Biochemist: The target is a dinitrogenase iron-molybdenum cofactor biosynthesis domain-containing protein from Archaeoglobus fulgidus: MRVAMPILDQKDGLRVAPHFGKARRFYILDLESGKSSVVEIPEAEKGRGRMIAEILREKGVSVVVCRNIGEGALERLKEAGIEVRKTDKSNPDDAVEDLRV

The starting binder is an antibody Fv: VH: DVQLQESGPSLVKPSQTLSLTCSVTGDSIIGEEWSWIRKFPGNRLEYMGYVFDDRIKNYNPSLKSRISITRDTSKNQYYLDLNSVTTEDTATYYCANLADGYWGQGTLVTVSA VL: DIVLTQSPATLSVTPGNSVSLSCRASQSVGSLLHWYQQKSHESPRLLIKFTSYRASGIPSRFSGSGSGTDFTLSINSVETEDFGMYFCQQYLDEPYTFGGGTKLEIK

Backbone model:
């Protein structure tokens, strides 16, 4: 199972981005292998929610963990077969732990 | 503007470790993906790997046991270490931020006895 | 590894004419494909990212198209500074891979 979350890298560490649709980058974690990677999403793209959903599906993502997401982006992810889980955590490790419910 | 500059030895003996430094000026290396790419004689490009955060590192499987890419944010530098080199590692080595299209000028490293 | 096959290996063109360069992937890479230019004795220069997005400072005569396995770099009205090597690179699956290149030369 591969999990994606929108991220910001800051001097005090990685953070879950506050808004799904505005993030430049997604952190991808493969829960079976423990392998992680980063993927960049093109800026200034119309239909960004559809583009994000397509890229994440191509990367084999099945679950998105995010703080805030618009209705259109949520629908694009569902159409791509990607489950969406919300978190109030800004720490990526804590946000992933919310999946273990 | 962002500039990248490779530095290190131009000649390395077989079985030694090749160590290169990429110095980045014009912006912080925090929040970006930093790669090493090499170009063999005959114009073949090979992606070696990248570092994004100190814990997000991805290496070409063909190099996995020999390669290490690290960064030092206080010096605004990142590094390549390639262990146990052979003459087949002779190439021009580039540091790069592929997402934004910034490349260093390249440094030729020759592996020869 | 995803193999990228570029064709033709060499393309001769008279300045002012338009050309198209092909990159074919061994499996779908979606839209995650970049194009680079490399002139003699220079480092590669990013032209197009994510199939169709021109990098900053790239002239509008360069454009990219395609999806999945078939990608095209188009150069309208080739100028003398455009001669050199062109590489595609996939950004879908690690290890990222490059095509073998197309040499654009004066006819």
């Amino acid at each position: 199972m591969r999990v994606a979350m929108p991220i910001l890298d800051q001097k005090d560490g990685l953070r879950v981005a506050p808004h799904f649709g505005k993030a430049r980058r997604f952190y991808i974690l493969d829960l079976e292998s423990g392998k992680s990677s980063v993927v960049e999403i093109p800026e200034a793209e119309k239909g960004r929610g559809r583009m994000i959903a397509e890229i994440l599906r191509e990367k084999g993502v099945s679950v998105v963990v995010c703080r805030n997401i618009g209705e259109g982006a949520l629908e694009r992810l569902k159409e791509a077969g990607i489950e969406v889980r919300k978190t109030d955590k800004s720490n990526p490790d804590d946000a992933v732990e919310d999946l273990r419910v | 503007d962002v500039q990248l500059q490779e530095s290190g030895p131009s000649l390395v003996k077989p079985s030694q470790t090749l160590s290169l430094t990429c110095s980045v000026t014009g912006d912080s290396i925090i929040g970006e993906e930093w790669s090493w790419i090499r170009k063999f004689p005959g114009n073949r490009l090979e992606y070696m790997g990248y570092v994004f955060d100190d814990r997000i590192k991805n290496y070409n499987p063909s190099l996995k046991s020999r390669i290490s890419i690290t960064r030092d944010t206080s010096k605004n530098q990142y590094y390549l270490d390639l262990n146990s080199v052979t003459t087949e590692d002779t190439a021009t080595y580039y540091c790069a931020n592929l997402a934004d299209g910034y490349w260093g000028q390249g440094t030729l490293v020759t592996v020869s006895a | 590894d995803i193999v990228l096959t570029q064709s033709p290996a060499t393309l001769s063109v008279t300045p002012g004419n338009s050309v198209s360069l092909s990159c074919r992937a061994s499996q779908s890479v979606g839209s995650l494909l970049h194009w680079y230019q490399q002139k003699s004795h220079e480092s590669p220069r990013l032209l197009i990212k994510f199939t169709s997005y021109r990098a900053s400072g790239i002239p509008s005569r360069f454009s990219g198209s395609g999806s999945g396995t078939d990608f095209t770099l188009s150069i309208n009205s080739v100028e003398t500074e455009d001669f050199g090597m062109y590489f595609c690179q996939q950004y879908l699956d690690e290890p990222y891979t490059f095509g073998g290149g197309t040499k654009l030369e004066i006819k």

How does it sit on the target?

Structural biologist: Nothing here is measured in a lab; the structures and outcomes are all computed predictions. Numbering runs sequentially along each chain, without an antibody scheme.

Heavy-chain F52 rests against target I7, L14, R25 and V38, while heavy-chain Y50 and N58 hydrogen-bond to the backbone of a target strand. Heavy-chain E32 and R55 supply salt bridges. The light-chain loops meet target P42 and a helix bearing I55, E58 and K59.

Biochemist: Heavy-chain I30, in CDR-H1, leans on target K11. Does predicted binding rise with I30H?

Structural biologist: No, it stays about level, so the starting design remains the running best. Histidine contacts target Q10 and K11 and hydrogen-bonds to their backbone, but those contacts bring no evident advantage.

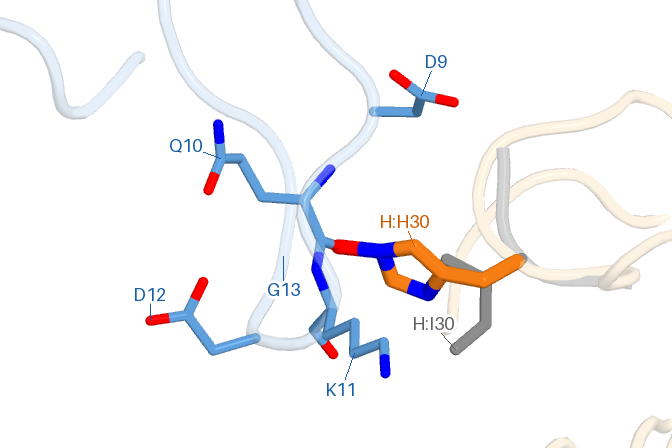
Heavy-chain I30H near target D9 through G13, with the old side chain gray, the new one orange and target residues blue. Here and below, any dashes link polar atoms that lie close in one sampled model; the text counts only contacts that most of the models share.

Biochemist: Heavy-chain R55, in CDR-H2, forms a salt bridge with target D93. Is the R55Y design a better binder than the running best?

Structural biologist: No, it's predicted to be far poorer. The tyrosine cannot be placed reliably, so its contacts are unknown. Removing the positive partner for D93 is the likely cost.

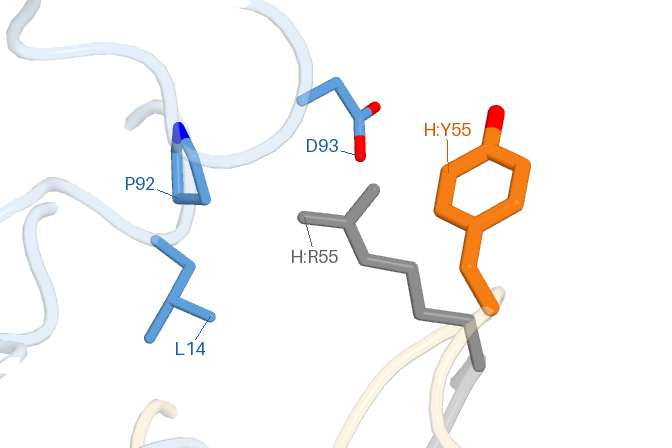
Heavy-chain R55Y with target L14, P92 and D93.

Biochemist: Heavy-chain E33, in CDR-H1, only grazes target V38. Is E33T neutral for binding?

Structural biologist: No, it's predicted to be highly beneficial, and this design becomes the running best. Threonine hydrogen-bonds to target E40, and light-chain Y91 gains a hydrogen bond to that residue's backbone. A small hydroxyl-bearing side chain probably suits this acidic neighbour better than another negative charge.

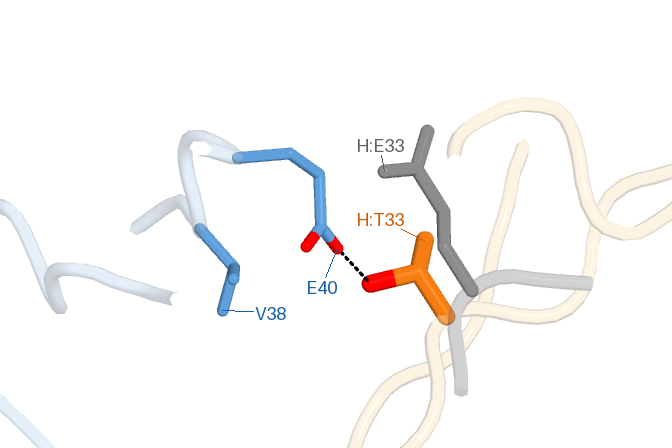
Heavy-chain E33T with target V38 and E40.

Biochemist: Light-chain G30, in CDR-L1, just brushes target E58. With E33T carried forward, does G30D make a weaker or stronger partner?

Structural biologist: Much weaker, the prediction suggests. The aspartate's position is uncertain. It might repel E58, or the loop may need glycine's small size and flexibility.

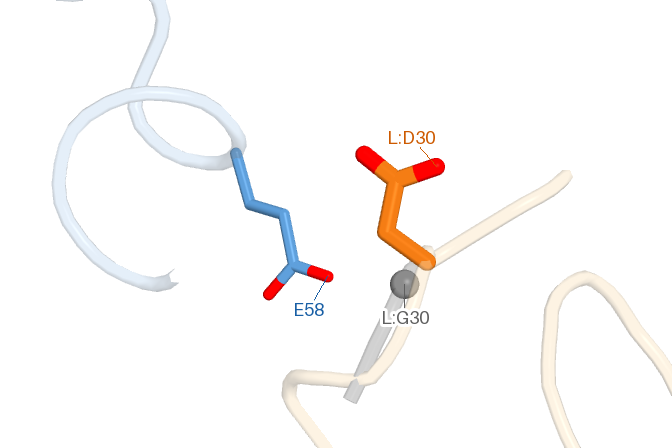
Light-chain G30D with target E58.

Biochemist: Heavy-chain G31, in CDR-H1, now makes only faint contact with target D9 and R25. Could G31E weaken the interaction?

Structural biologist: Yes, it's expected to. The glutamate lies against D9, and its backbone hydrogen-bonds to D9 and R25. Those added contacts don't explain the decline, though bringing an acid beside D9 may outweigh them.

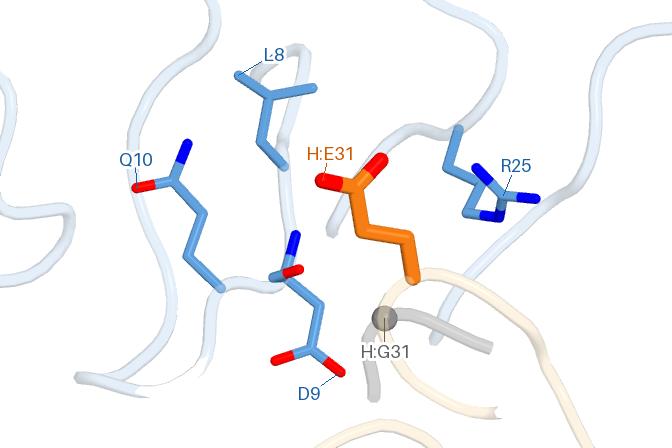
Heavy-chain G31E with target L8, D9, Q10 and R25.

Biochemist: Light-chain L32, in CDR-L1, sits against I55, E58 and K59 on the target helix. Does binding rise after L32P?

Structural biologist: No, predicted binding falls. Proline keeps just a glancing contact with E58, and light-chain Y91 loses its hydrogen bond to the target E40 backbone. Proline probably covers the helix less well than leucine and may also reshape the loop.

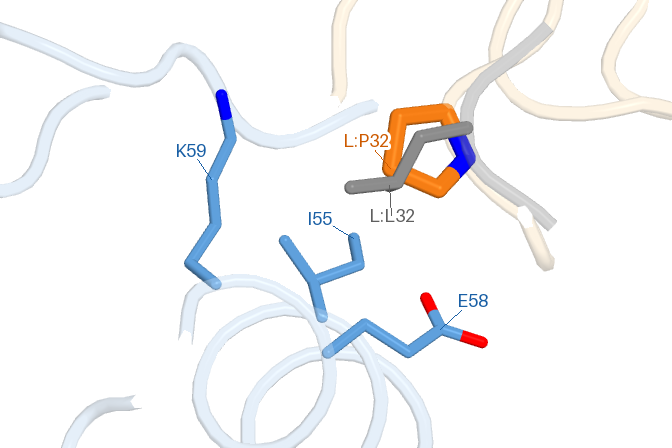
Light-chain L32P with target I55, E58 and K59.

Biochemist: Heavy-chain N58, in CDR-H2, hydrogen-bonds to the backbone of target S36. Does the N58S design bind better than the running best?

Structural biologist: No, it's modelled as a poorer binder. Serine makes no consistent contact with the target, and the salt bridge from light-chain E94 to target K35 disappears too. Serine can form hydrogen bonds, but is probably too short to reach the strand.

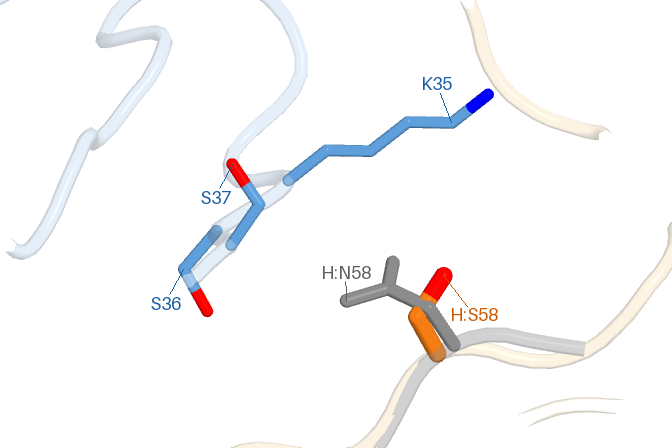
Heavy-chain N58S with target K35, S36 and S37.

Biochemist: Take that same light-chain E94, in CDR-L3, paired with target K35. Is E94Q a neutral mutation?

Structural biologist: No, it's computed to be detrimental. Glutamine finds no lasting hold on the target. Since it is nearly the same size as glutamate, the charge seems to be what matters.

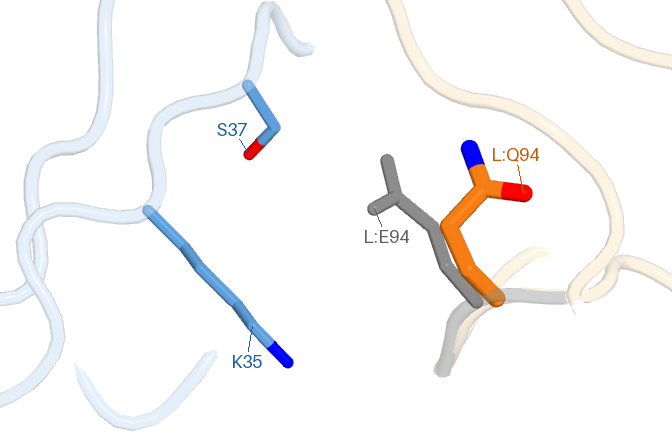
Light-chain E94Q with target K35 and S37.

Biochemist: Back at light-chain G30, which scarcely meets target E58, is the G30K design a weaker or stronger partner?

Structural biologist: Weaker, by the prediction. Lysine lies along E58 and hydrogen-bonds to its backbone, but the hydrogen bonds from light-chain Y91 to target E40 and light-chain L92 to target K59 are lost. With both charges faring badly here, glycine may be what lets the light-chain loops seat well.

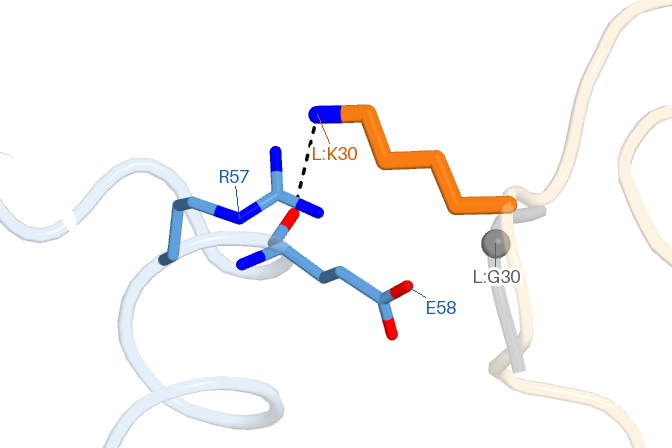
Light-chain G30K with target R57 and E58.

Biochemist: Heavy-chain D53, in CDR-H2, skims target G13 and L14. Could D53N weaken the interaction?

Structural biologist: Unlikely; it's predicted to strengthen it, and it joins E33T in the running best. Asparagine hydrogen-bonds to target D9 and nestles against D9 and L14. Exchanging the acid for an amide supplies a hydrogen-bond donor and probably relieves repulsion from D9.

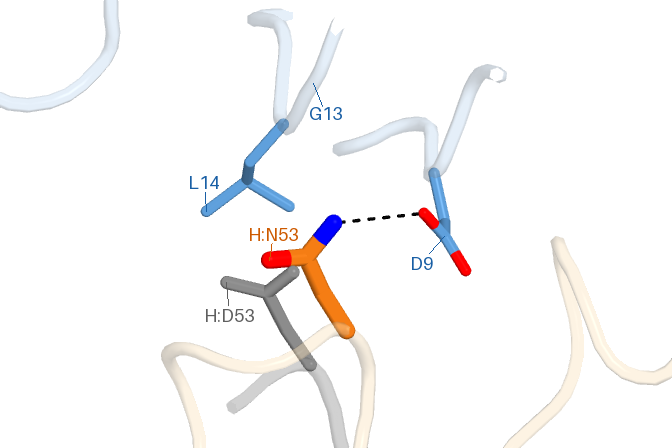
Heavy-chain D53N with target D9, G13 and L14.

Biochemist: Heavy-chain N58 still holds the backbone of target S36 in that design. Does binding rise with N58E?

Structural biologist: No, modelled binding falls sharply. Glutamate reaches target K35 and forms a salt bridge, but the S36 bond goes. Heavy-chain Y50 and N53 also lose their hydrogen bonds to target V38 and D9, respectively, and heavy-chain F52 loses contact with target R25. As with serine, giving up the backbone bond seems costly, and here the whole loop may shift.

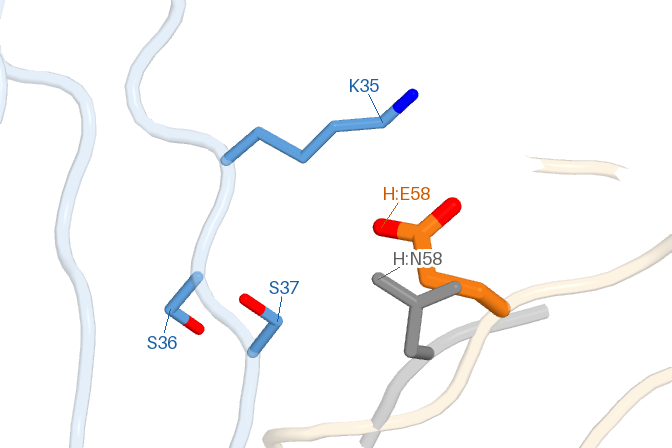
Heavy-chain N58E with target K35, S36 and S37.

Biochemist: Heavy-chain E32, in CDR-H1, forms salt bridges with target R24 and R25. Is the E32L design a better binder than the running best?

Structural biologist: No, it's expected to be poorer. Leucine hardly reaches target R25 and E40. The backbone of heavy-chain T33 gains a hydrogen bond to E40, while light-chain Y96 loses its bond to target K59. A hydrophobic side chain presumably cannot replace the attraction to the arginines.

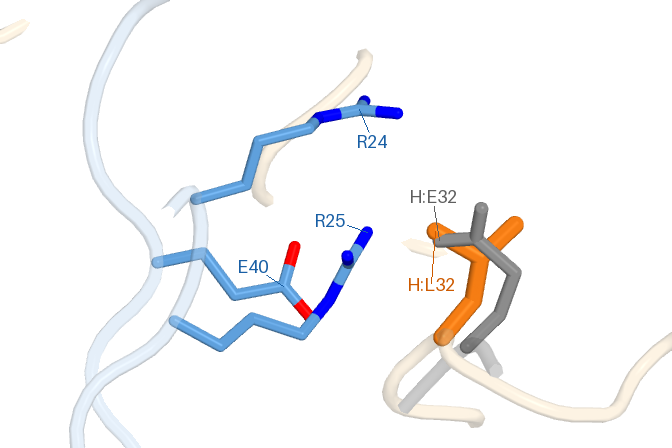
Heavy-chain E32L with target R24, R25 and E40.

Biochemist: Heavy-chain T33 hydrogen-bonds to target E40. Is T33Y neutral as far as binding goes?

Structural biologist: No, it's predicted to be very detrimental. Tyrosine loses that bond and only brushes target V38. Light-chain Y53 gains contact with target P42, but light-chain Y96 loses its hydrogen bond to target K59. The bulky ring probably carries its hydroxyl too far out to do threonine's job.

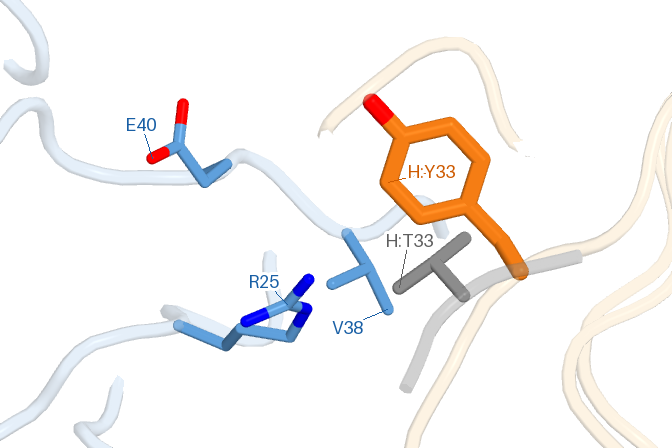
Heavy-chain T33Y with target R25, V38 and E40.

Biochemist: Returning to heavy-chain E32 and its salt bridges with target R24 and R25, does E32Q give a weaker or stronger partner?

Structural biologist: Weaker, it appears from the prediction. Glutamine retains only slight contact with R25, and heavy-chain I56 comes away from target L14. Neither leucine nor this similarly shaped amide stands in for glutamate, which points to a need for negative charge.

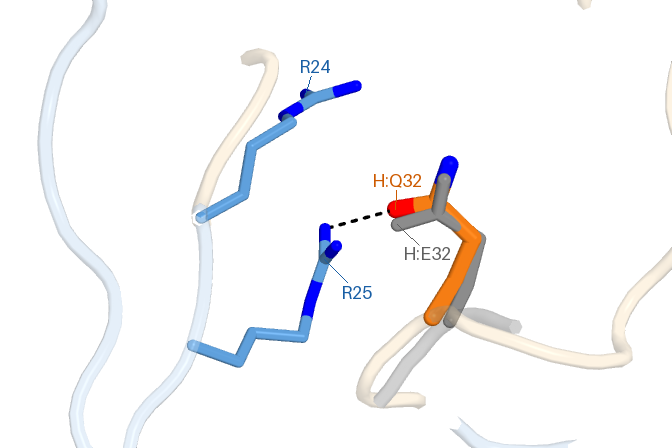
Heavy-chain E32Q with target R24 and R25.

Biochemist: Heavy-chain F52, in CDR-H2, is tucked against target I7, L8, D9, L14, R25 and V38. Could F52W weaken the interaction?

Structural biologist: Yes, it's predicted to weaken it greatly. Tryptophan keeps those neighbours except L8, and heavy-chain I56 loses contact with target L14. Such modest changes don't fully explain so large a drop, but the bigger ring may crowd a site that fits phenylalanine closely.

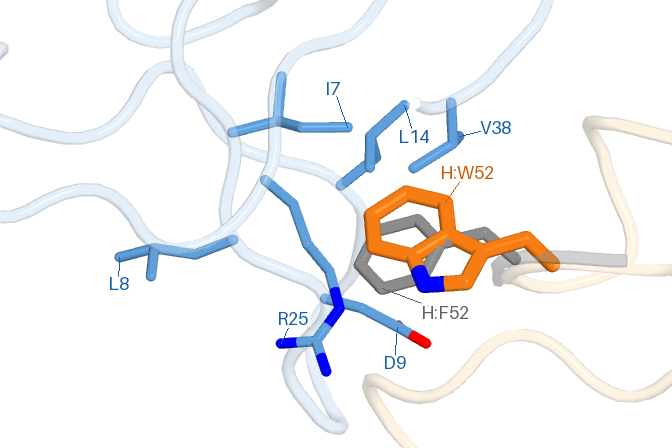
Heavy-chain F52W with target I7, L8, D9, L14, R25 and V38.

Biochemist: Which design comes out best overall?

Structural biologist: The one carrying heavy-chain E33T and D53N. Its interface is modelled with confidence, and it's predicted to bind far better than the start: VH: DVQLQESGPSLVKPSQTLSLTCSVTGDSIIGETWSWIRKFPGNRLEYMGYVFNDRIKNYNPSLKSRISITRDTSKNQYYLDLNSVTTEDTATYYCANLADGYWGQGTLVTVSA VL: DIVLTQSPATLSVTPGNSVSLSCRASQSVGSLLHWYQQKSHESPRLLIKFTSYRASGIPSRFSGSGSGTDFTLSINSVETEDFGMYFCQQYLDEPYTFGGGTKLEIK

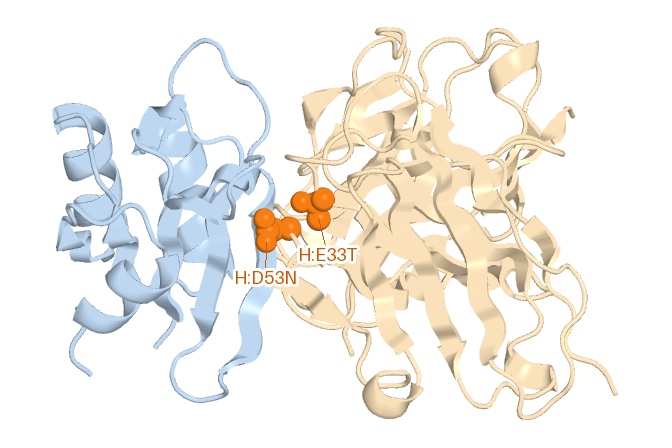
The whole final complex, with the target pale blue, the binder pale orange and the side chains from heavy-chain E33T and D53N as orange spheres.

Biochemist: So what does this target want from a binder?

Structural biologist: The predictions favor phenylalanine at heavy-chain 52, against the largely hydrophobic patch around target I7, L14 and V38. Nearby, they favor compact, uncharged hydrogen-bonding side chains: heavy-chain T33 for target E40, heavy-chain N53 for target D9 and heavy-chain N58 for the target S36 backbone.

They also favor keeping the existing charge pairs: heavy-chain E32 with target R24 and R25, heavy-chain R55 with target D93 and, although its bridge isn't evident in the final complex, light-chain E94 with target K35. Along the target helix, they prefer leucine at light-chain 32 and glycine at light-chain 30.

They argue against acids beside target D9, E40 or E58, larger rings at heavy-chain 33 or 52, and proline at light-chain 32. Even an attractive new contact can leave predicted binding weaker when neighbouring hydrogen bonds are lost along the way.